Scientist: An aspartate in a loop of the target meets several residues of our nanobody's CDR2. The target is an OmpR family DNA-binding response regulator from Parvularcula, possibly just one domain.

Target: MTTTLILLAEDNVMIGMMMQLDLQDAGYEVAGPAVTNAAALKLLAGSRPALALVDIDLKDGDSGLDLARTLKDEFDVPTLFVTGQTQEASGEALGVLTKPFQSETLLSSVEAALDYIRTGTQPAPQPGLIWF

Starting nanobody: QVKLQQSGGGLVQPGGSLRLSCAASESIAGALLLGWYRQAPGNQRELVATIGRFGKLKYADSVKGRFTISRDNAKNTVYLQMNNLEPGDTAVYYCNLERLDPSLEYEEYWGQGTQVTVSS

Co-folded model of the target and the binder:
Amino acid sequence: MTTTLILLAEDNVMIGMMMQLDLQDAGYEVAGPAVTNAAALKLLAGSRPALALVDIDLKDGDSGLDLARTLKDEFDVPTLFVTGQTQEASGEALGVLTKPFQSETLLSSVEAALDYIRTGTQPAPQPGLIWF
Amino acid sequence: QVKLQQSGGGLVQPGGSLRLSCAASESIAGALLLGWYRQAPGNQRELVATIGRFGKLKYADSVKGRFTISRDNAKNTVYLQMNNLEPGDTAVYYCNLERLDPSLEYEEYWGQGTQVTVSS
Repeated sequence: MTTTLILLAEDNVMIGMMMQLDLQDAGYEVAGPAVTNAAALKLLAGSRPALALVDIDLKDGDSGLDLARTLKDEFDVPTLFVTGQTQEASGEALGVLTKPFQSETLLSSVEAALDYIRTGTQPAPQPGLIWF
Repeated sequence: QVKLQQSGGGLVQPGGSLRLSCAASESIAGALLLGWYRQAPGNQRELVATIGRFGKLKYADSVKGRFTISRDNAKNTVYLQMNNLEPGDTAVYYCNLERLDPSLEYEEYWGQGTQVTVSS
């Protein structure tokens, strides 16, 4: 058995490190946090995350929407958006988790996304978490 | 506990073709990655081809243009079409399936191996 790898793209350093610690504490391996699209894609050398957690607004004007499209089309990695800007979210991802959120909500949302990936069965929506 | 049953190998002359099949005992629709690897005597097992969840293809440089990986989810089978075979393609070929288990951890399954021999 191999630990599930999650890619994390988040440009707010404090939020990114808190998410990384929460995920690692729950038993996931984390690639990131990456603050730009280029940095996120560079982390994929030699590995394939099961899931990417991507904020739509990244550093230097980078778009998490563009990152999610690239991850799907070129790297075969599904995305869950984790963002305060749900209006721009689209079918490039599995769904959206809205900021702000508690650590428990982050972890339950990641579990739901991974189970969605595993089974193809869309989970129930919950406050702050919408599936496409 | 997925079983991967391989078939289709054998002896072939250089320039010939073979099609390898790998039938899974469970659905492959949720698989994260399906692949073919090969191992010649005295060498490490090496990647030949993979196909991802969204259909992304990857090939070893030595087989590009000659080999084609494909999948048939209805038959729970992954294939490797091998054309213009060369003596350097001689190896035991293994199919591989990677997925998440119910505990959301990676799990990996290997087929039993199929000998492919290319000789003049």

Numbering runs sequentially along each chain, with no antibody scheme. How do the two meet?

Colleague: Binder Arg53, Phe54 and Lys56 gather around that aspartate, Asp76, while CDR3 lies against the target's N-terminus and the helix carrying Leu114 and Arg118. Every structure and outcome here is predicted, and none is measured.

Scientist: Could leucine 33 to methionine with phenylalanine 54 to glycine give the binder a tighter hold?

Colleague: No, the predicted hold is far looser. Phe54 rests against target Lys72, Asp76 and Pro78, whereas Leu33 only grazes target Arg48. This candidate has no reliable pose. Losing the ring is a plausible cause, but the mutations aren't separated.

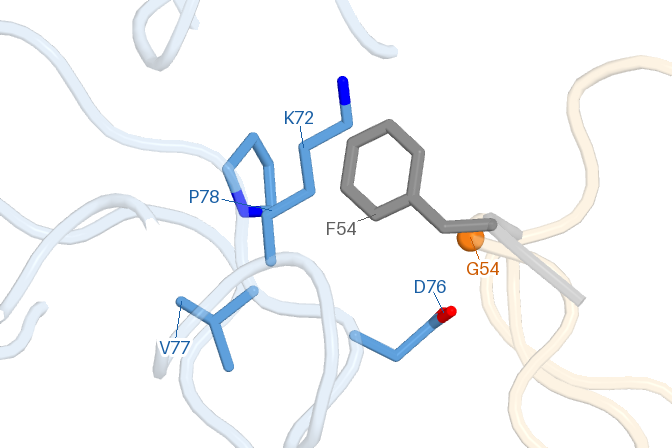
Phenylalanine 54 to glycine, overlaid on the earlier pose, with the old side chain gray, the new residue orange, and target Lys72, Asp76 and Pro78 blue. In every panel, a dashed line is a polar contact in that particular model; the discussion ignores those that don't recur across predictions.

Scientist: True or false: lysine 56 to glutamine binds less tightly than the baseline, our best design so far.

Colleague: True, far less tightly in the prediction. Lys56 lies against target Glu74 and Asp76, and glutamine leaves no dependable pose. That acidic patch probably favors a positive charge.

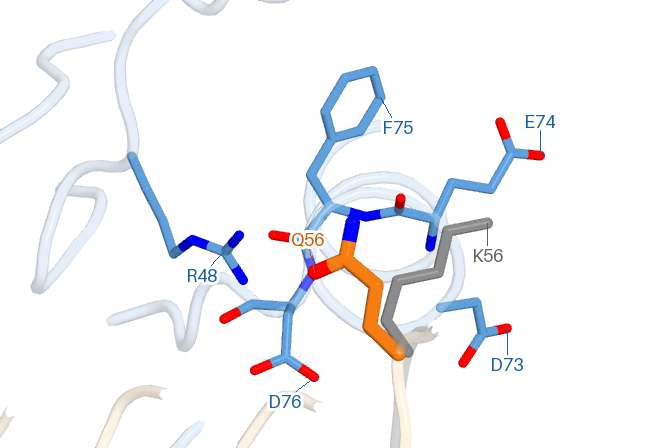
Lysine 56 to glutamine, overlaid on the earlier pose near target Glu74 and Asp76.

Scientist: Before I order glutamate 105 to arginine, does it hurt binding?

Colleague: No, it's predicted to help, and becomes the baseline. This CDR3 residue trades packing against target Met1 for glancing contact with Thr2 and Thr4, which doesn't explain the gain.

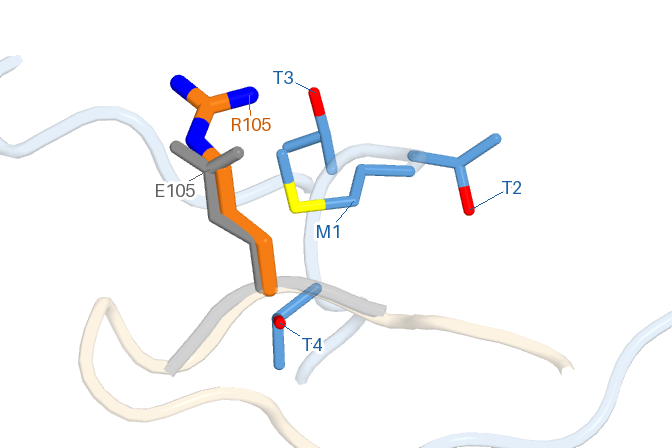
Glutamate 105 to arginine, beside target Met1 through Thr4.

Scientist: Could aspartate 101 to threonine boost affinity?

Colleague: No, predicted affinity falls sharply. Asp101 in CDR3 only brushes target Met1 and Arg118, yet the candidate can't be placed reliably. It may miss a longer-range attraction to that arginine.

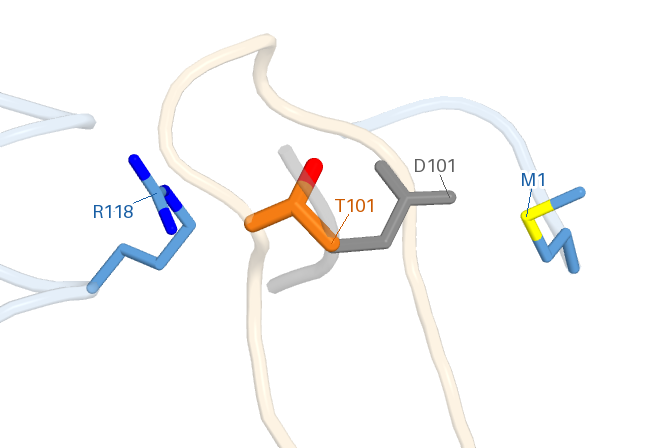
Aspartate 101 to threonine, overlaid on the earlier pose near target Met1 and Arg118.

Scientist: Does glycine 55 to leucine make the binder stickier?

Colleague: No, much less sticky, as modelled. Either residue just skims target Asp76, but neighboring binder Lys56 loses its backbone hydrogen bond to that aspartate. Glycine may allow a CDR2 shape that leucine resists.

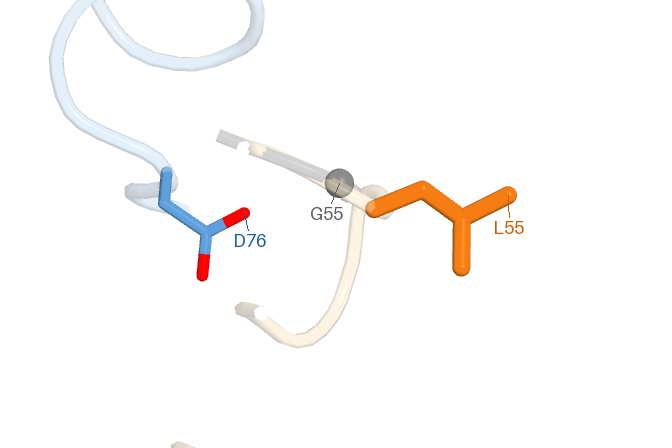
Glycine 55 to leucine, beside target Asp76.

Scientist: Estimate whether phenylalanine 54 to leucine with glutamate 98 to isoleucine improves, impairs or maintains binding.

Colleague: It's expected to impair binding severely, with no convincing pose. The binder gives up both its CDR2 ring and Glu98's salt bridge from CDR3 to target Arg48. Either loss could matter.

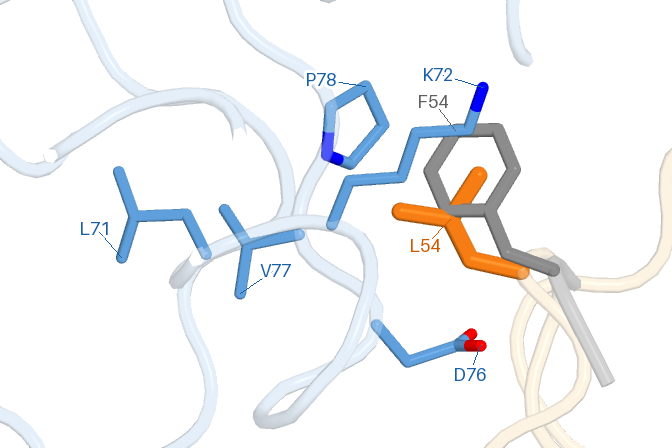
Phenylalanine 54 to leucine, overlaid on the earlier pose near target Lys72, Asp76 and Pro78.

Scientist: Could tyrosine 106 to asparagine tighten the hold?

Colleague: No, the computed hold is looser. Tyr106 in CDR3 lies along target Thr2, Thr3, Thr4 and Ala50, and hydrogen-bonds to the backbone of Arg48 and Ala50. Asparagine keeps only the backbone pairing with Thr2, probably being too short to reach further.

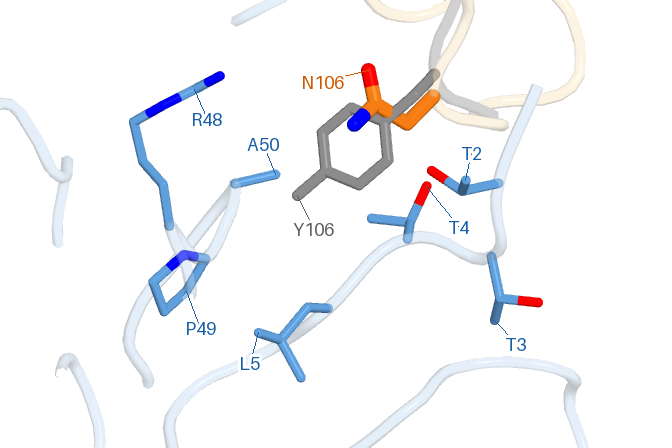
Tyrosine 106 to asparagine, among target Thr2, Thr4, Arg48 and Ala50.

Scientist: True or false: leucine 104 to valine binds less tightly than the baseline.

Colleague: True, by a wide predicted margin. Leu104 nestles against Glu111, Leu114 and Asp115 on the target helix while its backbone bonds to target Thr4. Valine gives no trustworthy pose, perhaps because it can't span that gap.

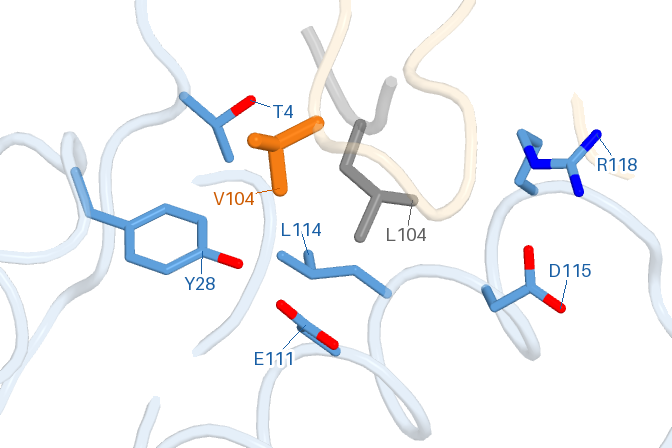
Leucine 104 to valine, overlaid on the earlier pose near target Thr4, Glu111, Leu114 and Asp115.

Scientist: Before glycine 55 to arginine goes on the order sheet, does it hurt?

Colleague: Yes, predicted binding suffers badly. Despite its charge, arginine hardly engages target Asp76, and binder Lys56 again loses its backbone bond there. Two dissimilar replacements behaving alike suggest that glycine's backbone freedom matters.

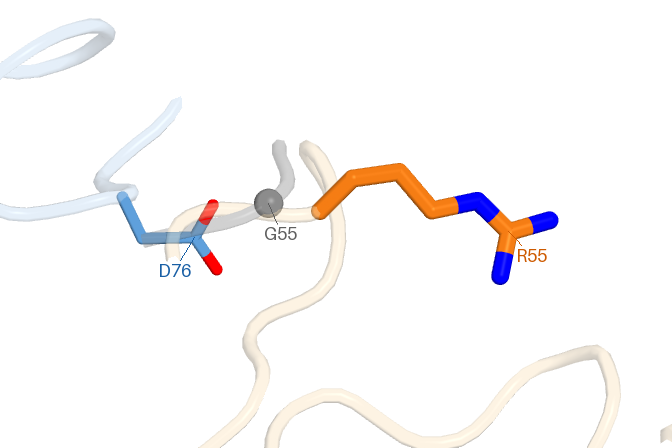
Glycine 55 to arginine, beside target Asp76.

Scientist: Could glycine 30 to asparagine boost affinity?

Colleague: Yes, predicted affinity rises, and the baseline takes this mutation too. Glycine in CDR1 scarcely reaches target Ile117 and Arg118. Asparagine settles against Arg118 and Thr119 and hydrogen-bonds to Thr119's backbone, so its amide seems to suit the helix end. Binder Leu100 also gains contact with target Ile117, and binder Tyr106 bonds to target Leu5's backbone.

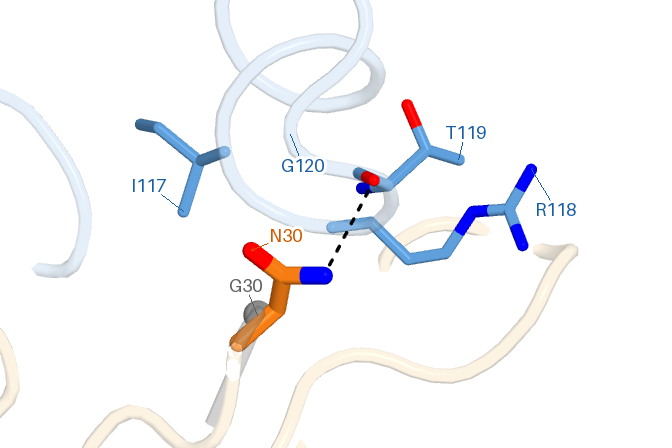
Glycine 30 to asparagine, beside target Ile117 through Gly120.

Scientist: Does proline 102 to alanine with tyrosine 106 to histidine make it stickier?

Colleague: No, less sticky, by prediction. Position 102 grazes target Arg118 either way. His106 bonds to target Thr2 and Thr4 but loses tyrosine's packing and its bonds to the backbone of Leu5, Arg48 and Ala50. That may be the cost, though removing proline could also loosen CDR3.

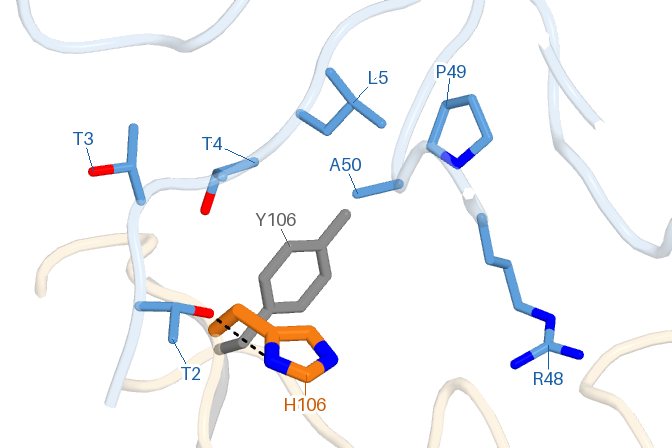
Tyrosine 106 to histidine, among target Thr2, Thr4, Leu5, Arg48 and Ala50.

Scientist: What's your estimate for leucine 32 to tyrosine with arginine 53 to serine?

Colleague: Greatly impaired binding is expected, and no clear pose emerges. Leu32 lightly touches target Arg48, Asp76 and Ile117, while Arg53 bonds to Asp76 and Ile117 and leans on the latter. Added bulk in CDR1 or lost reach in CDR2 could be responsible.

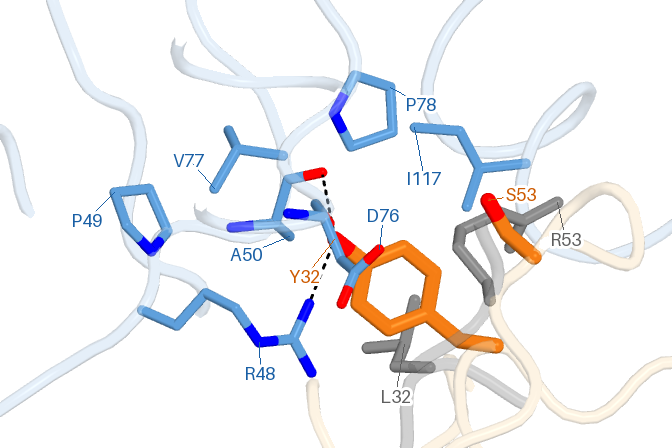
Leucine 32 to tyrosine and arginine 53 to serine, near target Arg48, Asp76 and Ile117.

Scientist: Could arginine 53 to tyrosine give a tighter hold?

Colleague: No, the modelled hold stays similar, so the baseline keeps arginine. Tyrosine retains the backbone bond to target Asp76 and covers Pro78 as well as Ile117. However, the bond to Ile117's backbone goes, as does binder Tyr106's bond to target Leu5. The changes may cancel.

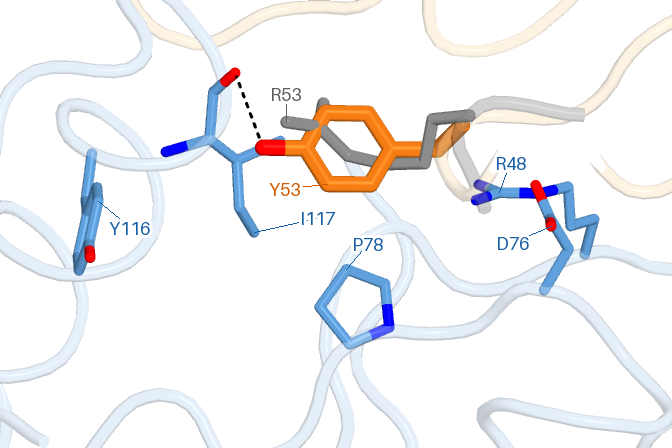
Arginine 53 to tyrosine, near target Asp76, Pro78 and Ile117.

Scientist: True or false: leucine 33 to proline weakens binding.

Colleague: True, and the predicted loss is large. Packing against target Arg48 disappears, and binder Lys56 lets go of target Glu74 and Asp76. Proline's constrained backbone may distort CDR1 and shift CDR2 with it.

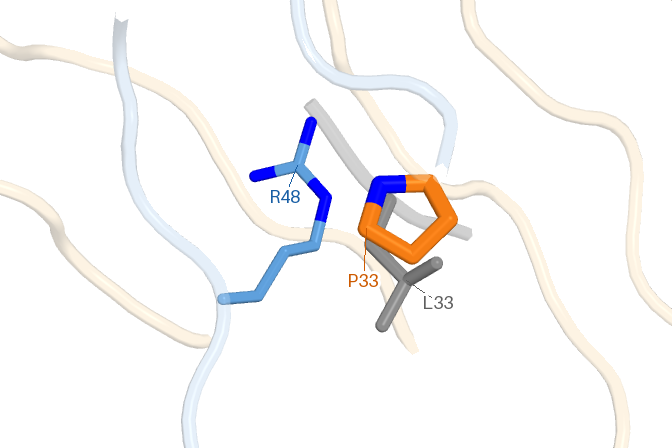
Leucine 33 to proline, beside target Arg48.

Scientist: Before I order phenylalanine 54 to asparagine, does it hurt?

Colleague: Yes, computed binding suffers heavily, with no credible pose. A small amide probably can't replace a broad ring against target Pro78 and the hydrocarbon stretch of Lys72. This time the mutation stands alone, so it implicates Phe54 directly.

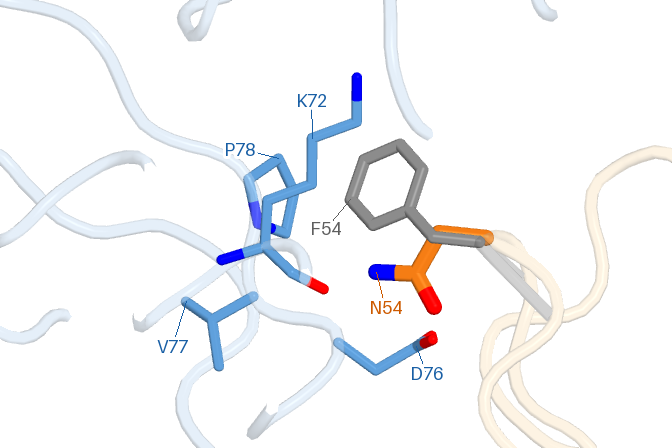
Phenylalanine 54 to asparagine, overlaid on the earlier pose near target Lys72, Asp76 and Pro78.

Scientist: Could arginine 53 to tyrosine with tyrosine 106 to glutamine boost affinity?

Colleague: Yes, predicted affinity improves, and both enter the baseline. Tyr53 covers target Pro78 and Ile117, bonding to Asp76 and to Ile117's backbone. Gln106 gives up the pairing with target Thr2 but bonds to Thr4, rests against Thr4 and Ala50, and still reaches the backbone of Leu5 and Arg48. Binder Asn30 adds a bond to target Arg118's backbone, while binder Lys56 leaves Asp76. Since Tyr53 alone is neutral, glutamine probably makes the difference, though it may need that partner.

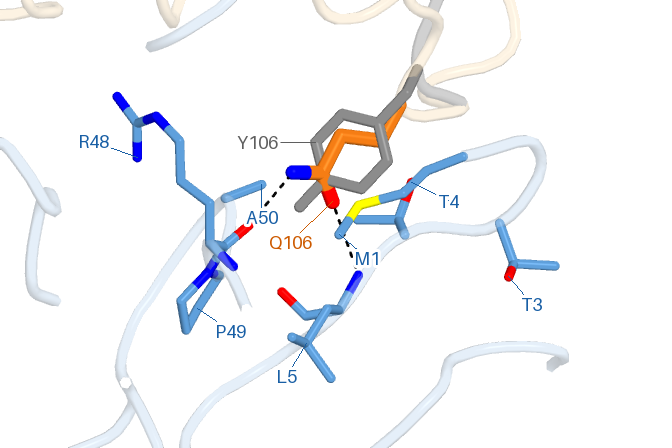
Tyrosine 106 to glutamine, among target Thr4, Leu5, Arg48 and Ala50.

Scientist: Does tyrosine 53 to threonine make the binder stickier?

Colleague: No, it's predicted to be far less sticky. Threonine bonds to target Arg48 and Asp76's backbone but abandons Pro78 and Ile117. Binder Phe54 and Arg105 pick up target Val77 and Thr2 respectively, apparently too little to replace that hydrophobic contact.

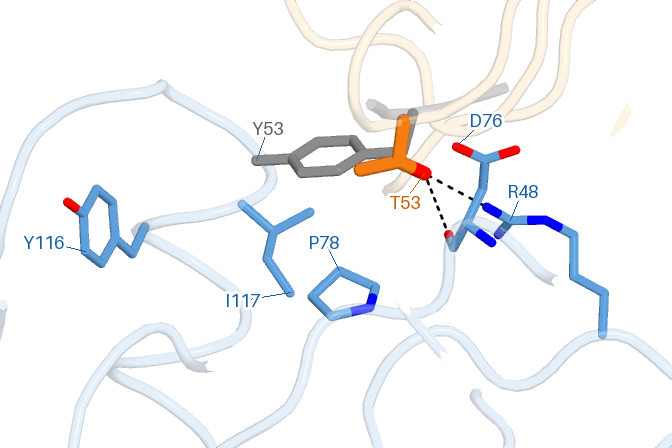
Tyrosine 53 to threonine, near target Arg48, Asp76, Pro78 and Ile117.

Scientist: Which design comes out best overall?

Colleague: The one combining glycine 30 to asparagine, arginine 53 to tyrosine, glutamate 105 to arginine and tyrosine 106 to glutamine. Its predicted binding is far better than the starting design's, and its interface is modelled with confidence.

Final nanobody: QVKLQQSGGGLVQPGGSLRLSCAASESIANALLLGWYRQAPGNQRELVATIGYFGKLKYADSVKGRFTISRDNAKNTVYLQMNNLEPGDTAVYYCNLERLDPSLRQEEYWGQGTQVTVSS

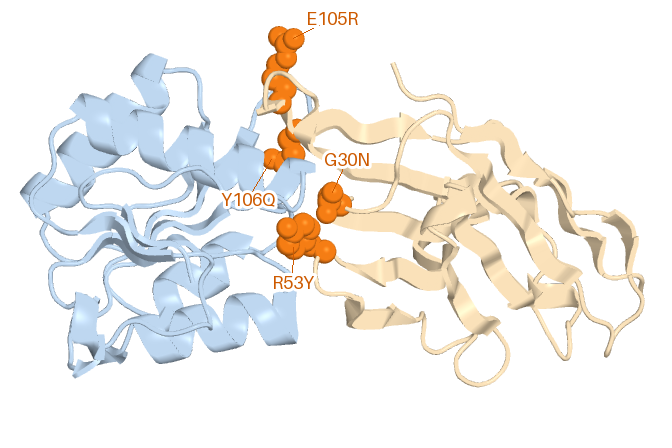
The final complex, with the target pale blue, the binder pale orange, and side chains that differ from the start as orange spheres.

Scientist: So what does this target want from a binder?

Colleague: Around the target's Asp76 loop, the predictions favor a side chain at binder position 53 long enough to reach target Ile117, followed by phenylalanine at 54, glycine at 55 and positively charged lysine at 56. Along the target helix, they favor leucine at 104 for packing and asparagine at 30 for bonds to the target backbone. Binder Leu100 packs there too, but no candidate varies it.

At 106, they favor a polar group that reaches the backbone of target Leu5 and Arg48, as tyrosine and glutamine do, with glutamine ahead when paired with Tyr53. Arginine beats glutamate at 105, for unclear reasons.

They disfavor shorter side chains at 53, 54, 104 and 106, bulk at 55, proline at 33, and the neutral replacements tried at 56 and 101. Even a binder residue with little direct contact, such as Gly55 or Asp101, can be costly to change.